Designing an antibody against a Bacillaceae recombinase

Our target is a recombinase family protein from Bacillaceae, or possibly one domain of it. The antibody Fv sits across a helix, the loop that follows, and nearby strands.

Target sequence: MKKKMKAVGYVSVIKKYAKSKEHQKVMQGFQLLCDKKGWELVEIYEDKKESSKDPTPEMARMFREVSMNKDSDIEITIHYAFGGYMVNQKKQDTVSNL

Starting Fv, with its heavy chain (HC) and light chain (LC): VH: QVQLVQSGAEVKKPGASVKVSCKASGYTFTKYGMHWVRQAPGQGLEYMGWINRKGDDTNYAQKFQGRVTMTRDTSISTVYMEVRRLRSDDTAVYYCATYLNTGDVWGQGTLVTVSS VL: DIVMTQSPSSLSASVGDRVTITCRASQNIIYYLHWYQHEPGKAPKLLIYAAKKLEGGVTSRFSGSGSGTDFTLTISTLQPEDFATYYCLQDIRTIYTFGGGTKVDIK

Backbone model:
Amino acid sequence: MKKKMKAVGYVSVIKKYAKSKEHQKVMQGFQLLCDKKGWELVEIYEDKKESSKDPTPEMARMFREVSMNKDSDIEITIHYAFGGYMVNQKKQDTVSNL
Amino acid sequence: QVQLVQSGAEVKKPGASVKVSCKASGYTFTKYGMHWVRQAPGQGLEYMGWINRKGDDTNYAQKFQGRVTMTRDTSISTVYMEVRRLRSDDTAVYYCATYLNTGDVWGQGTLVTVSS
Amino acid sequence: DIVMTQSPSSLSASVGDRVTITCRASQNIIYYLHWYQHEPGKAPKLLIYAAKKLEGGVTSRFSGSGSGTDFTLTISTLQPEDFATYYCLQDIRTIYTFGGGTKVDIK
């Protein structure tokens, strides 16, 4: 039985755009990317902010639970920013833009 | 009170081994792995490696591969780090550390002196 | 391995000065960059994680900036208790690496 690598996504969005079609495509894009790569998407950490300077508590939670926790079984983190997905594959020790 | 308490200072001769203990309290020991970091006199911090929460997986920096062994004993909430074939440049303060959801936690450090 | 290059290796500044310390990664580390303070005789202390995020209980005089390969720690108004050595750390790879450190001496 082939074991899928587990992934999480991160995105922040200004709250007034959180229900836009463009943002919905971004959210769907995490799953589409994971399907294409054969990864299991476990969670998308999403910060909904009033302004670009607002705190990002979901990014902080992702770092505490996944990035700074080497015991996490999450192998892939996918960061969406400025029109693209940046992929970190910890066990392959690689970072790529997609 | 979250705490990592390390074993006391040690003096060793070149070629010997040292095993430093790190006892955890105040958190769920089995939820977190343990990192080890050292600092030689007059030098910067140097990452040594990590043991997972179950104790069945380890990662060692290349410099330490083959000389370092990390183990854990869940029954006494303790992690061990052993350095074999000690050299004088292994003289350092050795720290255990973990990152909890509430913040980082470090042991007080253990000075290991290697001298002839 | 990812090499983390800190600059400067040491500096002297007066209380009240603005201090800037830089860290450059040999590869893109996104924002998997953390800053630690290390006072002689104490354990290291996390100040900033994820390049820009202030650790709980850390004074807001500390701030972080940057992404990708170039990162900066800023101390806005240097205080006597800020005498220490500062380290960046990457955790994007399986084996973490520290920068060489920046010793801050207060005049």

Numbering runs sequentially along each chain, without an antibody scheme. Binder residues carry HC or LC; all others belong to the target. The helix presents M59, A60, F63, R64, S67 and M68, the loop K70 and D71, and the strands T77, H79, M86, N88, D93 and V95.

Every structure and binding effect here is computed from a model of the interface, not measured. We compare each candidate with the parent sequence, the best design up to that point.

1. We begin with two substitutions, HC G33Y and HC Y99D. The glycine, in CDR-H1, hydrogen-bonds through its backbone to D71. The tyrosine, in CDR-H3, lies against R64 and M68 and hydrogen-bonds to R64. Predicted affinity falls sharply, and the complex cannot be modelled with confidence. Crowding near D71 or lost cover over M68 could be responsible.

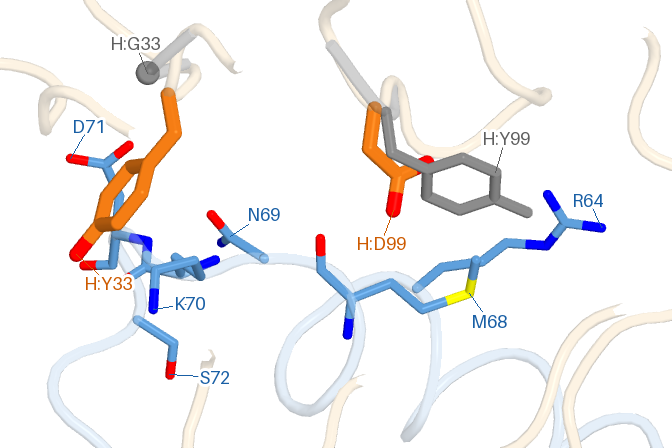
HC Y99D and HC G33Y are laid onto the parent's pose near R64, M68, K70 and D71, with old side chains gray, new ones orange and target residues blue. Each close-up shows one of several predicted models, with close polar atoms joined by dashes; the text counts only contacts that most of the models share.

2. LC Y49D changes a framework tyrosine that rests on A60, F63, R64 and M68. This candidate is predicted to bind far worse, and no reliable pose emerges. A small, charged side chain is probably a poor cover for this largely nonpolar helix face.

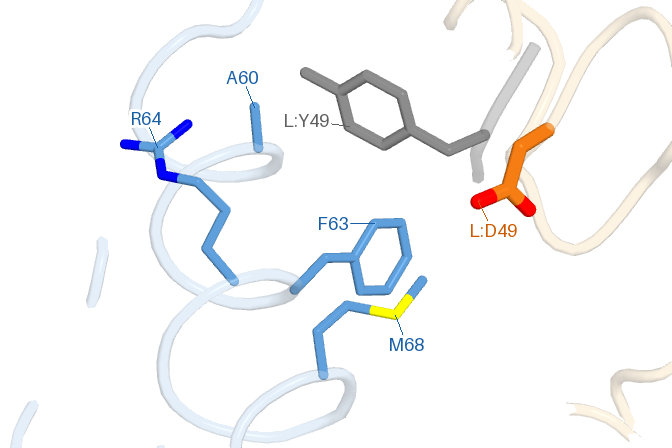
LC Y49D is shown with A60, F63, R64 and M68.

3. LC Y32F removes a hydroxyl in CDR-L1. The tyrosine touches F63, S67 and H79 and hydrogen-bonds to T77 and H79. Predicted affinity drops steeply, leaving the antibody's placement uncertain. Since phenylalanine retains the ring, the hydroxyl's hydrogen bonds appear to be what is missed.

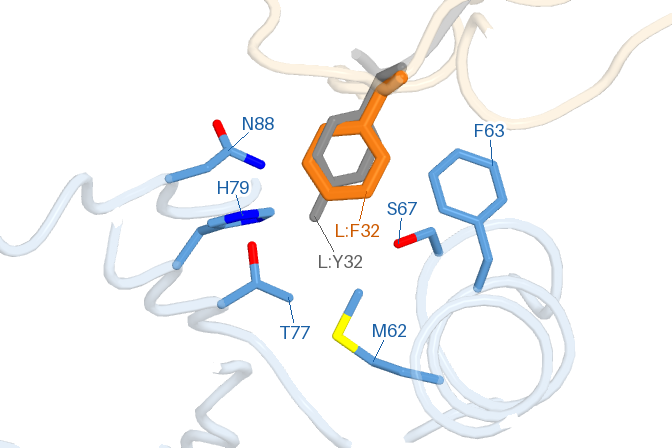
LC Y32F appears among F63, S67, T77 and H79.

4. Next come HC N52G and LC T94S. The CDR-H2 asparagine only grazes D71, while the CDR-L3 threonine hydrogen-bonds with K70, K90 and D93, largely through backbone atoms. The pair is predicted to bind much worse, with no trustworthy pose. Both substitutions could loosen their loops, but we cannot separate their effects.

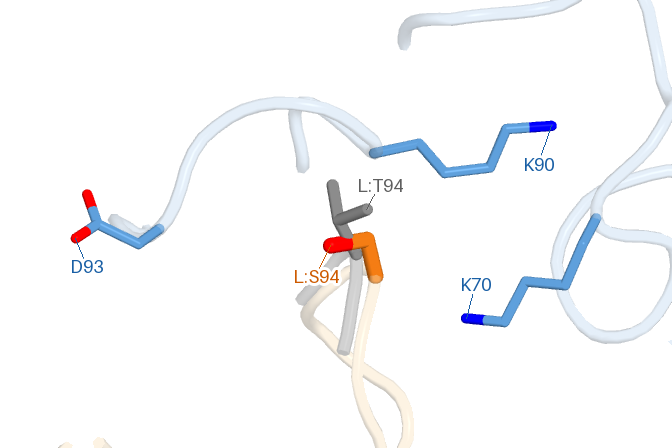
LC T94S is drawn beside K70, K90 and D93.

5. HC Y99R is paired with LC Y96E. The HC tyrosine contacts R64 and M68, and the LC tyrosine, in CDR-L3, leans on K70. Predicted affinity rises greatly, and both substitutions enter the parent sequence. LC E96 forms a salt bridge with K70, which loses its hydrogen bond to HC N59. HC R99 keeps contact with M68 but leaves R64, which now bonds to the HC L100 backbone and forms a salt bridge with HC D104. Better charge pairing plausibly explains the gain, though neither substitution can be credited alone.

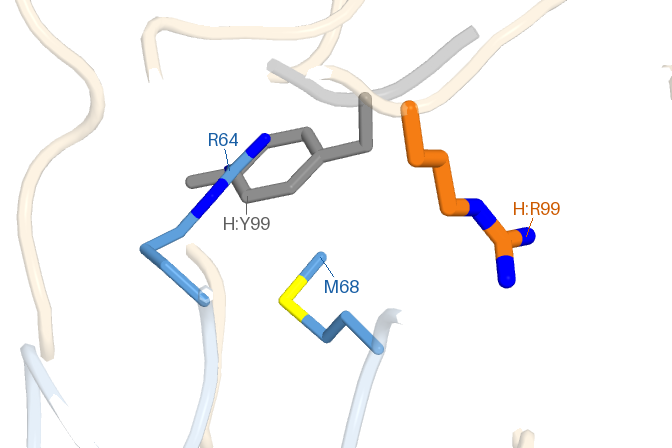
HC Y99R is shown next to R64 and M68.

6. HC R99W and LC T94Y replace the arginine on M68 and the threonine bonded to K70, K90 and D93. The candidate is predicted to bind far worse. Tryptophan still reaches M68, and tyrosine settles against K70, K90 and K91, but the bonds to K90 and D93 disappear, as does the salt bridge from HC D104 to R64. The added packing seems not to repay those polar losses.

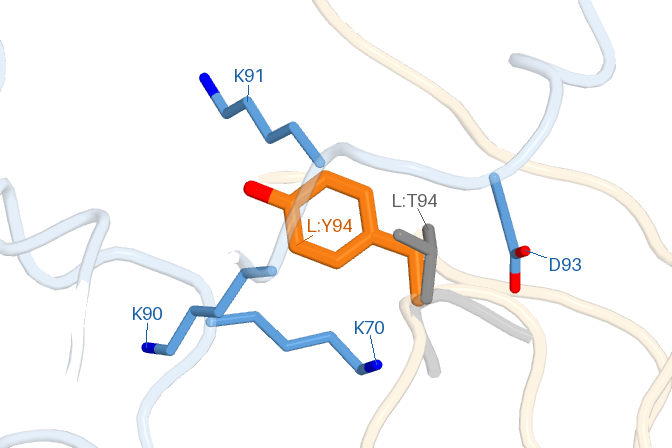
LC T94Y appears with K70, K90, K91 and D93.

7. The same positions, facing M68 and the K70, K90 and D93 cluster, now receive HC R99I and LC T94G. We see a large fall in predicted affinity. Isoleucine holds on to M68, but glycine merely brushes K70 and K90, and HC D104 again loses R64. Touching M68 is apparently not enough, though either substitution could carry the cost.

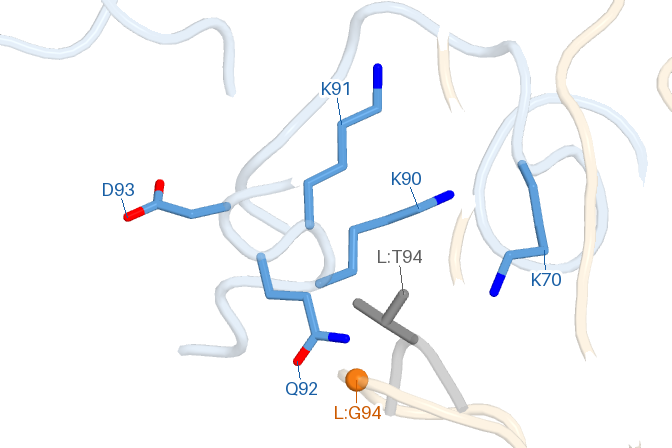
LC T94G is drawn near K70, K90 and D93.

8. HC R53K alters a CDR-H2 residue that lies against D71 and hydrogen-bonds to it through the backbone. Predicted affinity is essentially unchanged, so the parent sequence stays. Lysine preserves both interactions, suggesting that arginine's particular head group adds little.

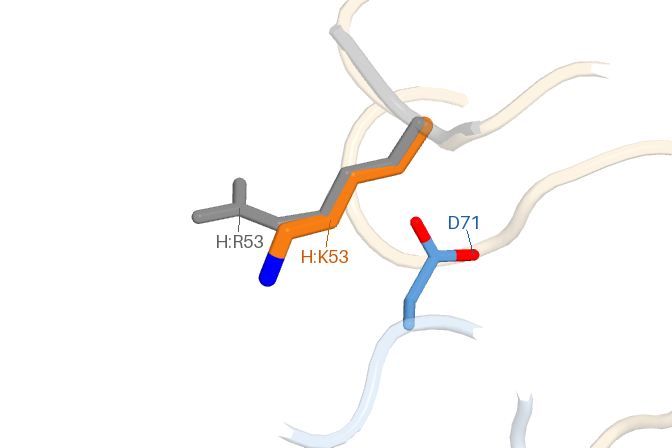
HC R53K is shown beside D71.

9. LC H34N and LC E55Y change a CDR-L1 histidine resting on F63 and M68 and a CDR-L2 glutamate salt-bridged to R64. Together they are predicted to bind much worse. Neither new residue keeps a stable hold on the target, and R64 also loses HC L100 and HC D104. The damage may therefore spread across both chains through their shared grip on R64.

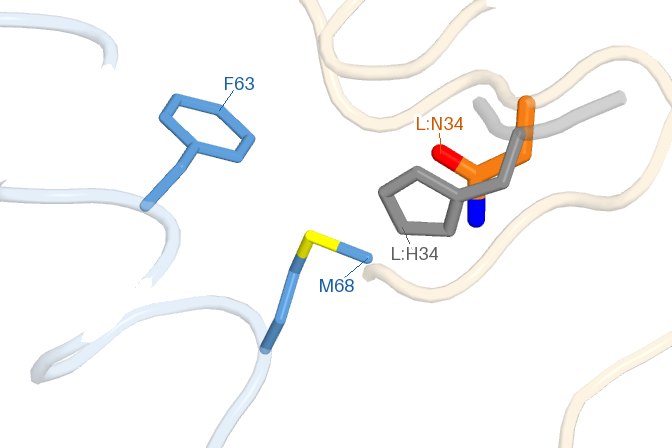
LC H34N appears with F63 and M68.

10. HC G33R puts a long, positive side chain on the glycine whose backbone bonds to D71. Predicted affinity falls. The arginine keeps that bond, adds a salt bridge to D71 and touches K70, but HC H35 loses K70 and HC W50 loses both K70 and D71. The new charge pair probably costs more in displaced packing than it earns.

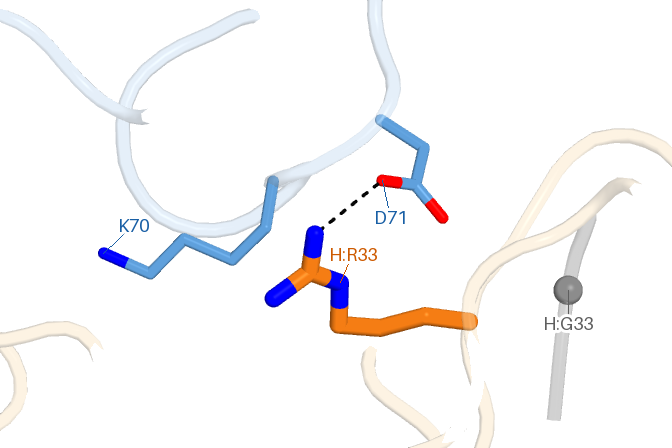
HC G33R is drawn against K70 and D71.

11. LC Y49D returns in the current parent sequence, where the tyrosine still covers A60, F63, R64 and M68. Once more the candidate is predicted to bind far worse and cannot be placed reliably. The improved charge pairing elsewhere apparently cannot compensate for an aspartate here.

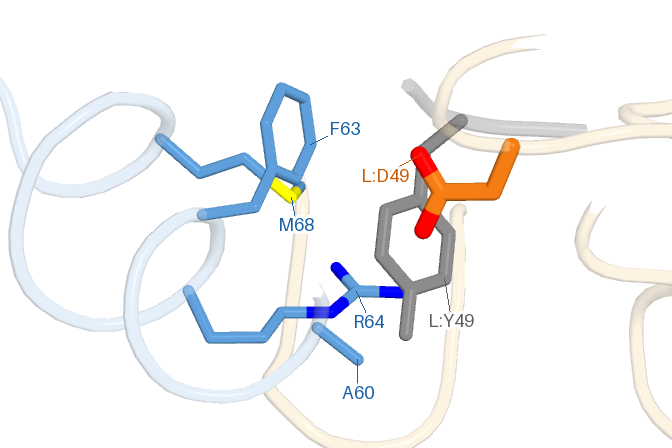
LC Y49D is seen among A60, F63, R64 and M68.

12. LC K53I replaces a CDR-L2 lysine that hydrogen-bonds to T56 and lies over M59 and A60. This candidate is predicted to bind better and becomes the parent sequence. Isoleucine gives up the bonds to T56 but stays on M59 and A60, while LC Y32 regains a hydrogen bond to T77. A nonpolar side chain likely suits this greasy patch better than a charged one.

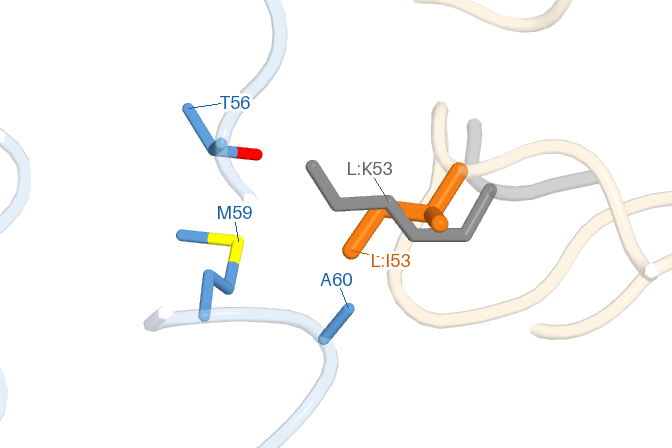
LC K53I is shown with T56, M59 and A60.

13. LC Y49V and LC E55G shorten the tyrosine spanning A60, F63, R64 and M68 and remove the glutamate paired with R64. Predicted affinity falls. Valine reaches only F63 and M68, and glycine makes no lasting contact. R64 also loses HC L100 and HC D104, and LC Y32 loses a hydrogen bond to S67. Leaving R64 so poorly held is a likely cause.

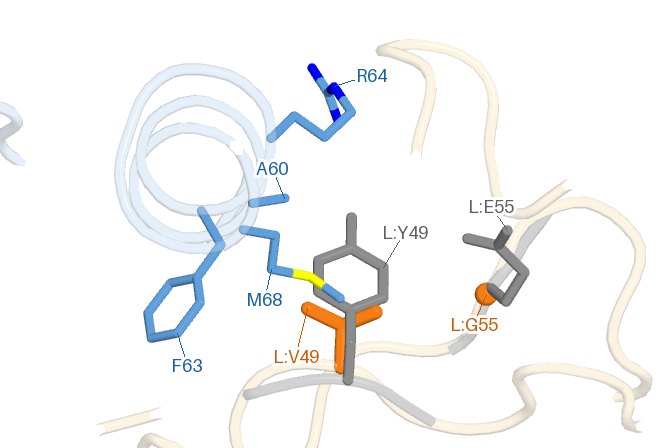
LC Y49V and LC E55G appear near A60, F63, R64 and M68.

14. LC Y49H puts a smaller, more polar ring in place of the tyrosine on A60, F63, R64 and M68. The predicted loss of affinity is large. Histidine retains A60, F63 and M68 but misses R64, and LC Y32 loses its bonds to S67 and T77. Tyrosine's full reach seems to matter, though the contacts do not explain why the preceding candidate suffers less.

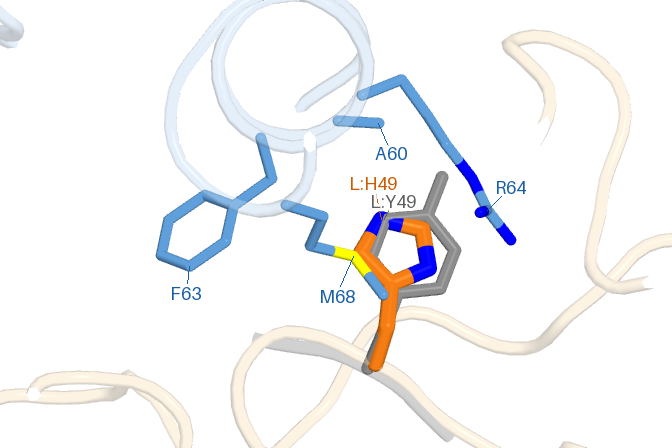
LC Y49H is drawn with A60, F63, R64 and M68.

15. HC N101F changes a CDR-H3 asparagine that now only skims R64 and E65. The candidate is predicted to bind about as well as the parent sequence, which we keep. Phenylalanine does settle against both residues, but a ring on this charged surface seems to earn little.

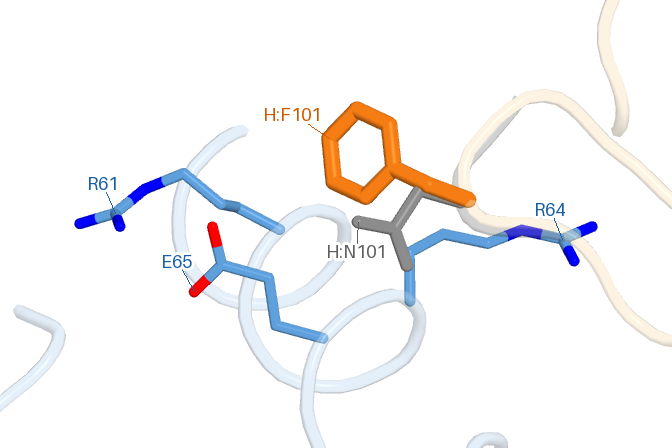
HC N101F is shown near R61, R64 and E65.

16. HC R53N removes the charge from the arginine that touches D71 and bonds to it through the backbone. Predicted affinity holds level, and the substitution is not carried forward. Asparagine keeps both interactions, as lysine does, so the backbone probably matters more here than the charge.

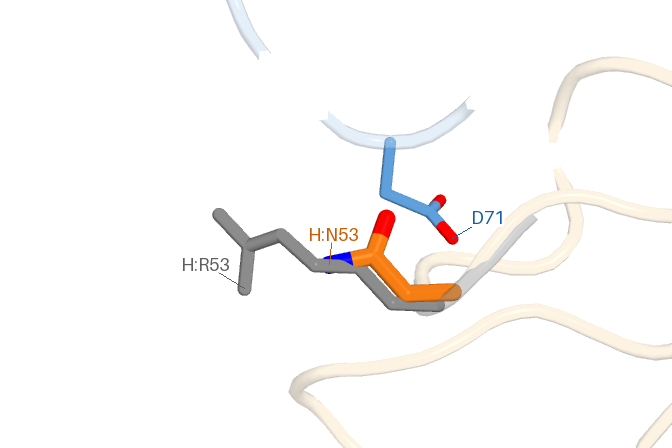
HC R53N appears beside D71.

17. HC L100I alters the CDR-H3 leucine whose backbone bonds to R64, and LC I30P alters the CDR-L1 isoleucine lying on H79, M86 and V95. This candidate is predicted to bind far worse. HC I100 scarcely meets R64, LC P30 keeps only M86, and LC Y32 loses its bond to S67. Both new residues restrict backbone shape, so either could be distorting its loop.

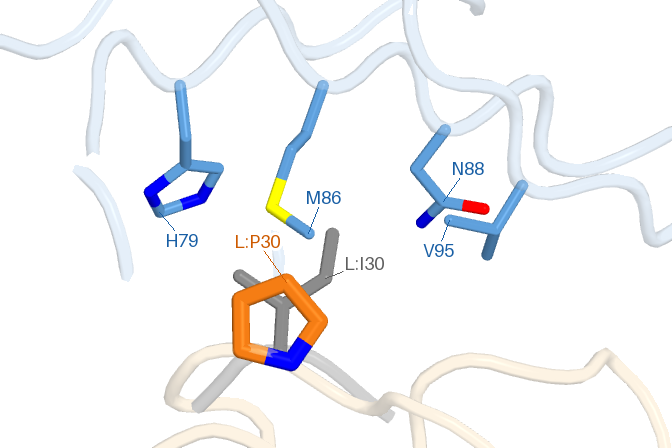
LC I30P is drawn among H79, M86, N88 and V95.

The best design overall is candidate 12, carrying HC Y99R, LC Y96E and LC K53I. It is predicted to bind far better than the starting Fv, with a confidently modelled interface.

Final sequence: VH: QVQLVQSGAEVKKPGASVKVSCKASGYTFTKYGMHWVRQAPGQGLEYMGWINRKGDDTNYAQKFQGRVTMTRDTSISTVYMEVRRLRSDDTAVYYCATRLNTGDVWGQGTLVTVSS VL: DIVMTQSPSSLSASVGDRVTITCRASQNIIYYLHWYQHEPGKAPKLLIYAAKILEGGVTSRFSGSGSGTDFTLTISTLQPEDFATYYCLQDIRTIETFGGGTKVDIK

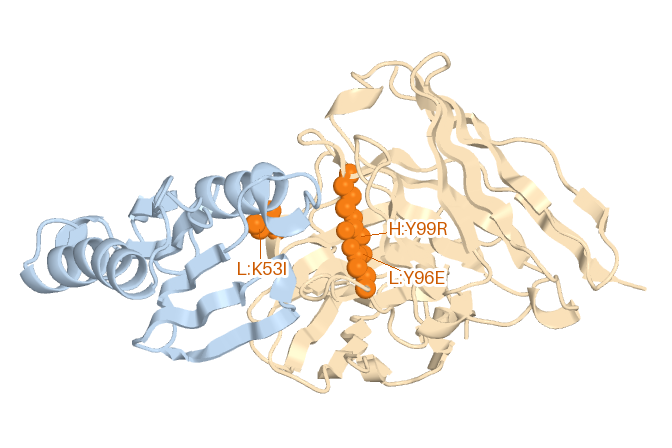
The final complex shows the target in pale blue and the binder in pale orange, with side chains that differ from the start as orange spheres.

So what does this target want? The predictions favor nonpolar and aromatic cover on the helix: isoleucine at LC 53 over M59 and A60, tyrosine at LC 49 across A60, F63, R64 and M68, and LC H34 alongside. They also favor acidic partners for the target's positive charges, with LC E55 and HC D104 at R64 and LC E96 at K70. That arrangement comes with HC R99 on M68 and the HC L100 backbone on R64.

Toward the strands, the favored designs keep the hydroxyl of LC Y32 near T77 and H79, the nonpolar LC I30 on H79, M86 and V95, and LC T94 bonded to K70 and D93. Support for the last two, and for LC H34, comes only from paired substitutions. Glycine at HC 33 appears to leave room for HC H35 and HC W50 against the target's loop, while HC 53 and HC 101 tolerate the changes tried.

The predictions argue against shrinking or charging LC 49, dropping the LC 32 hydroxyl, adding bulk at HC 33, and stripping R64 of its partners.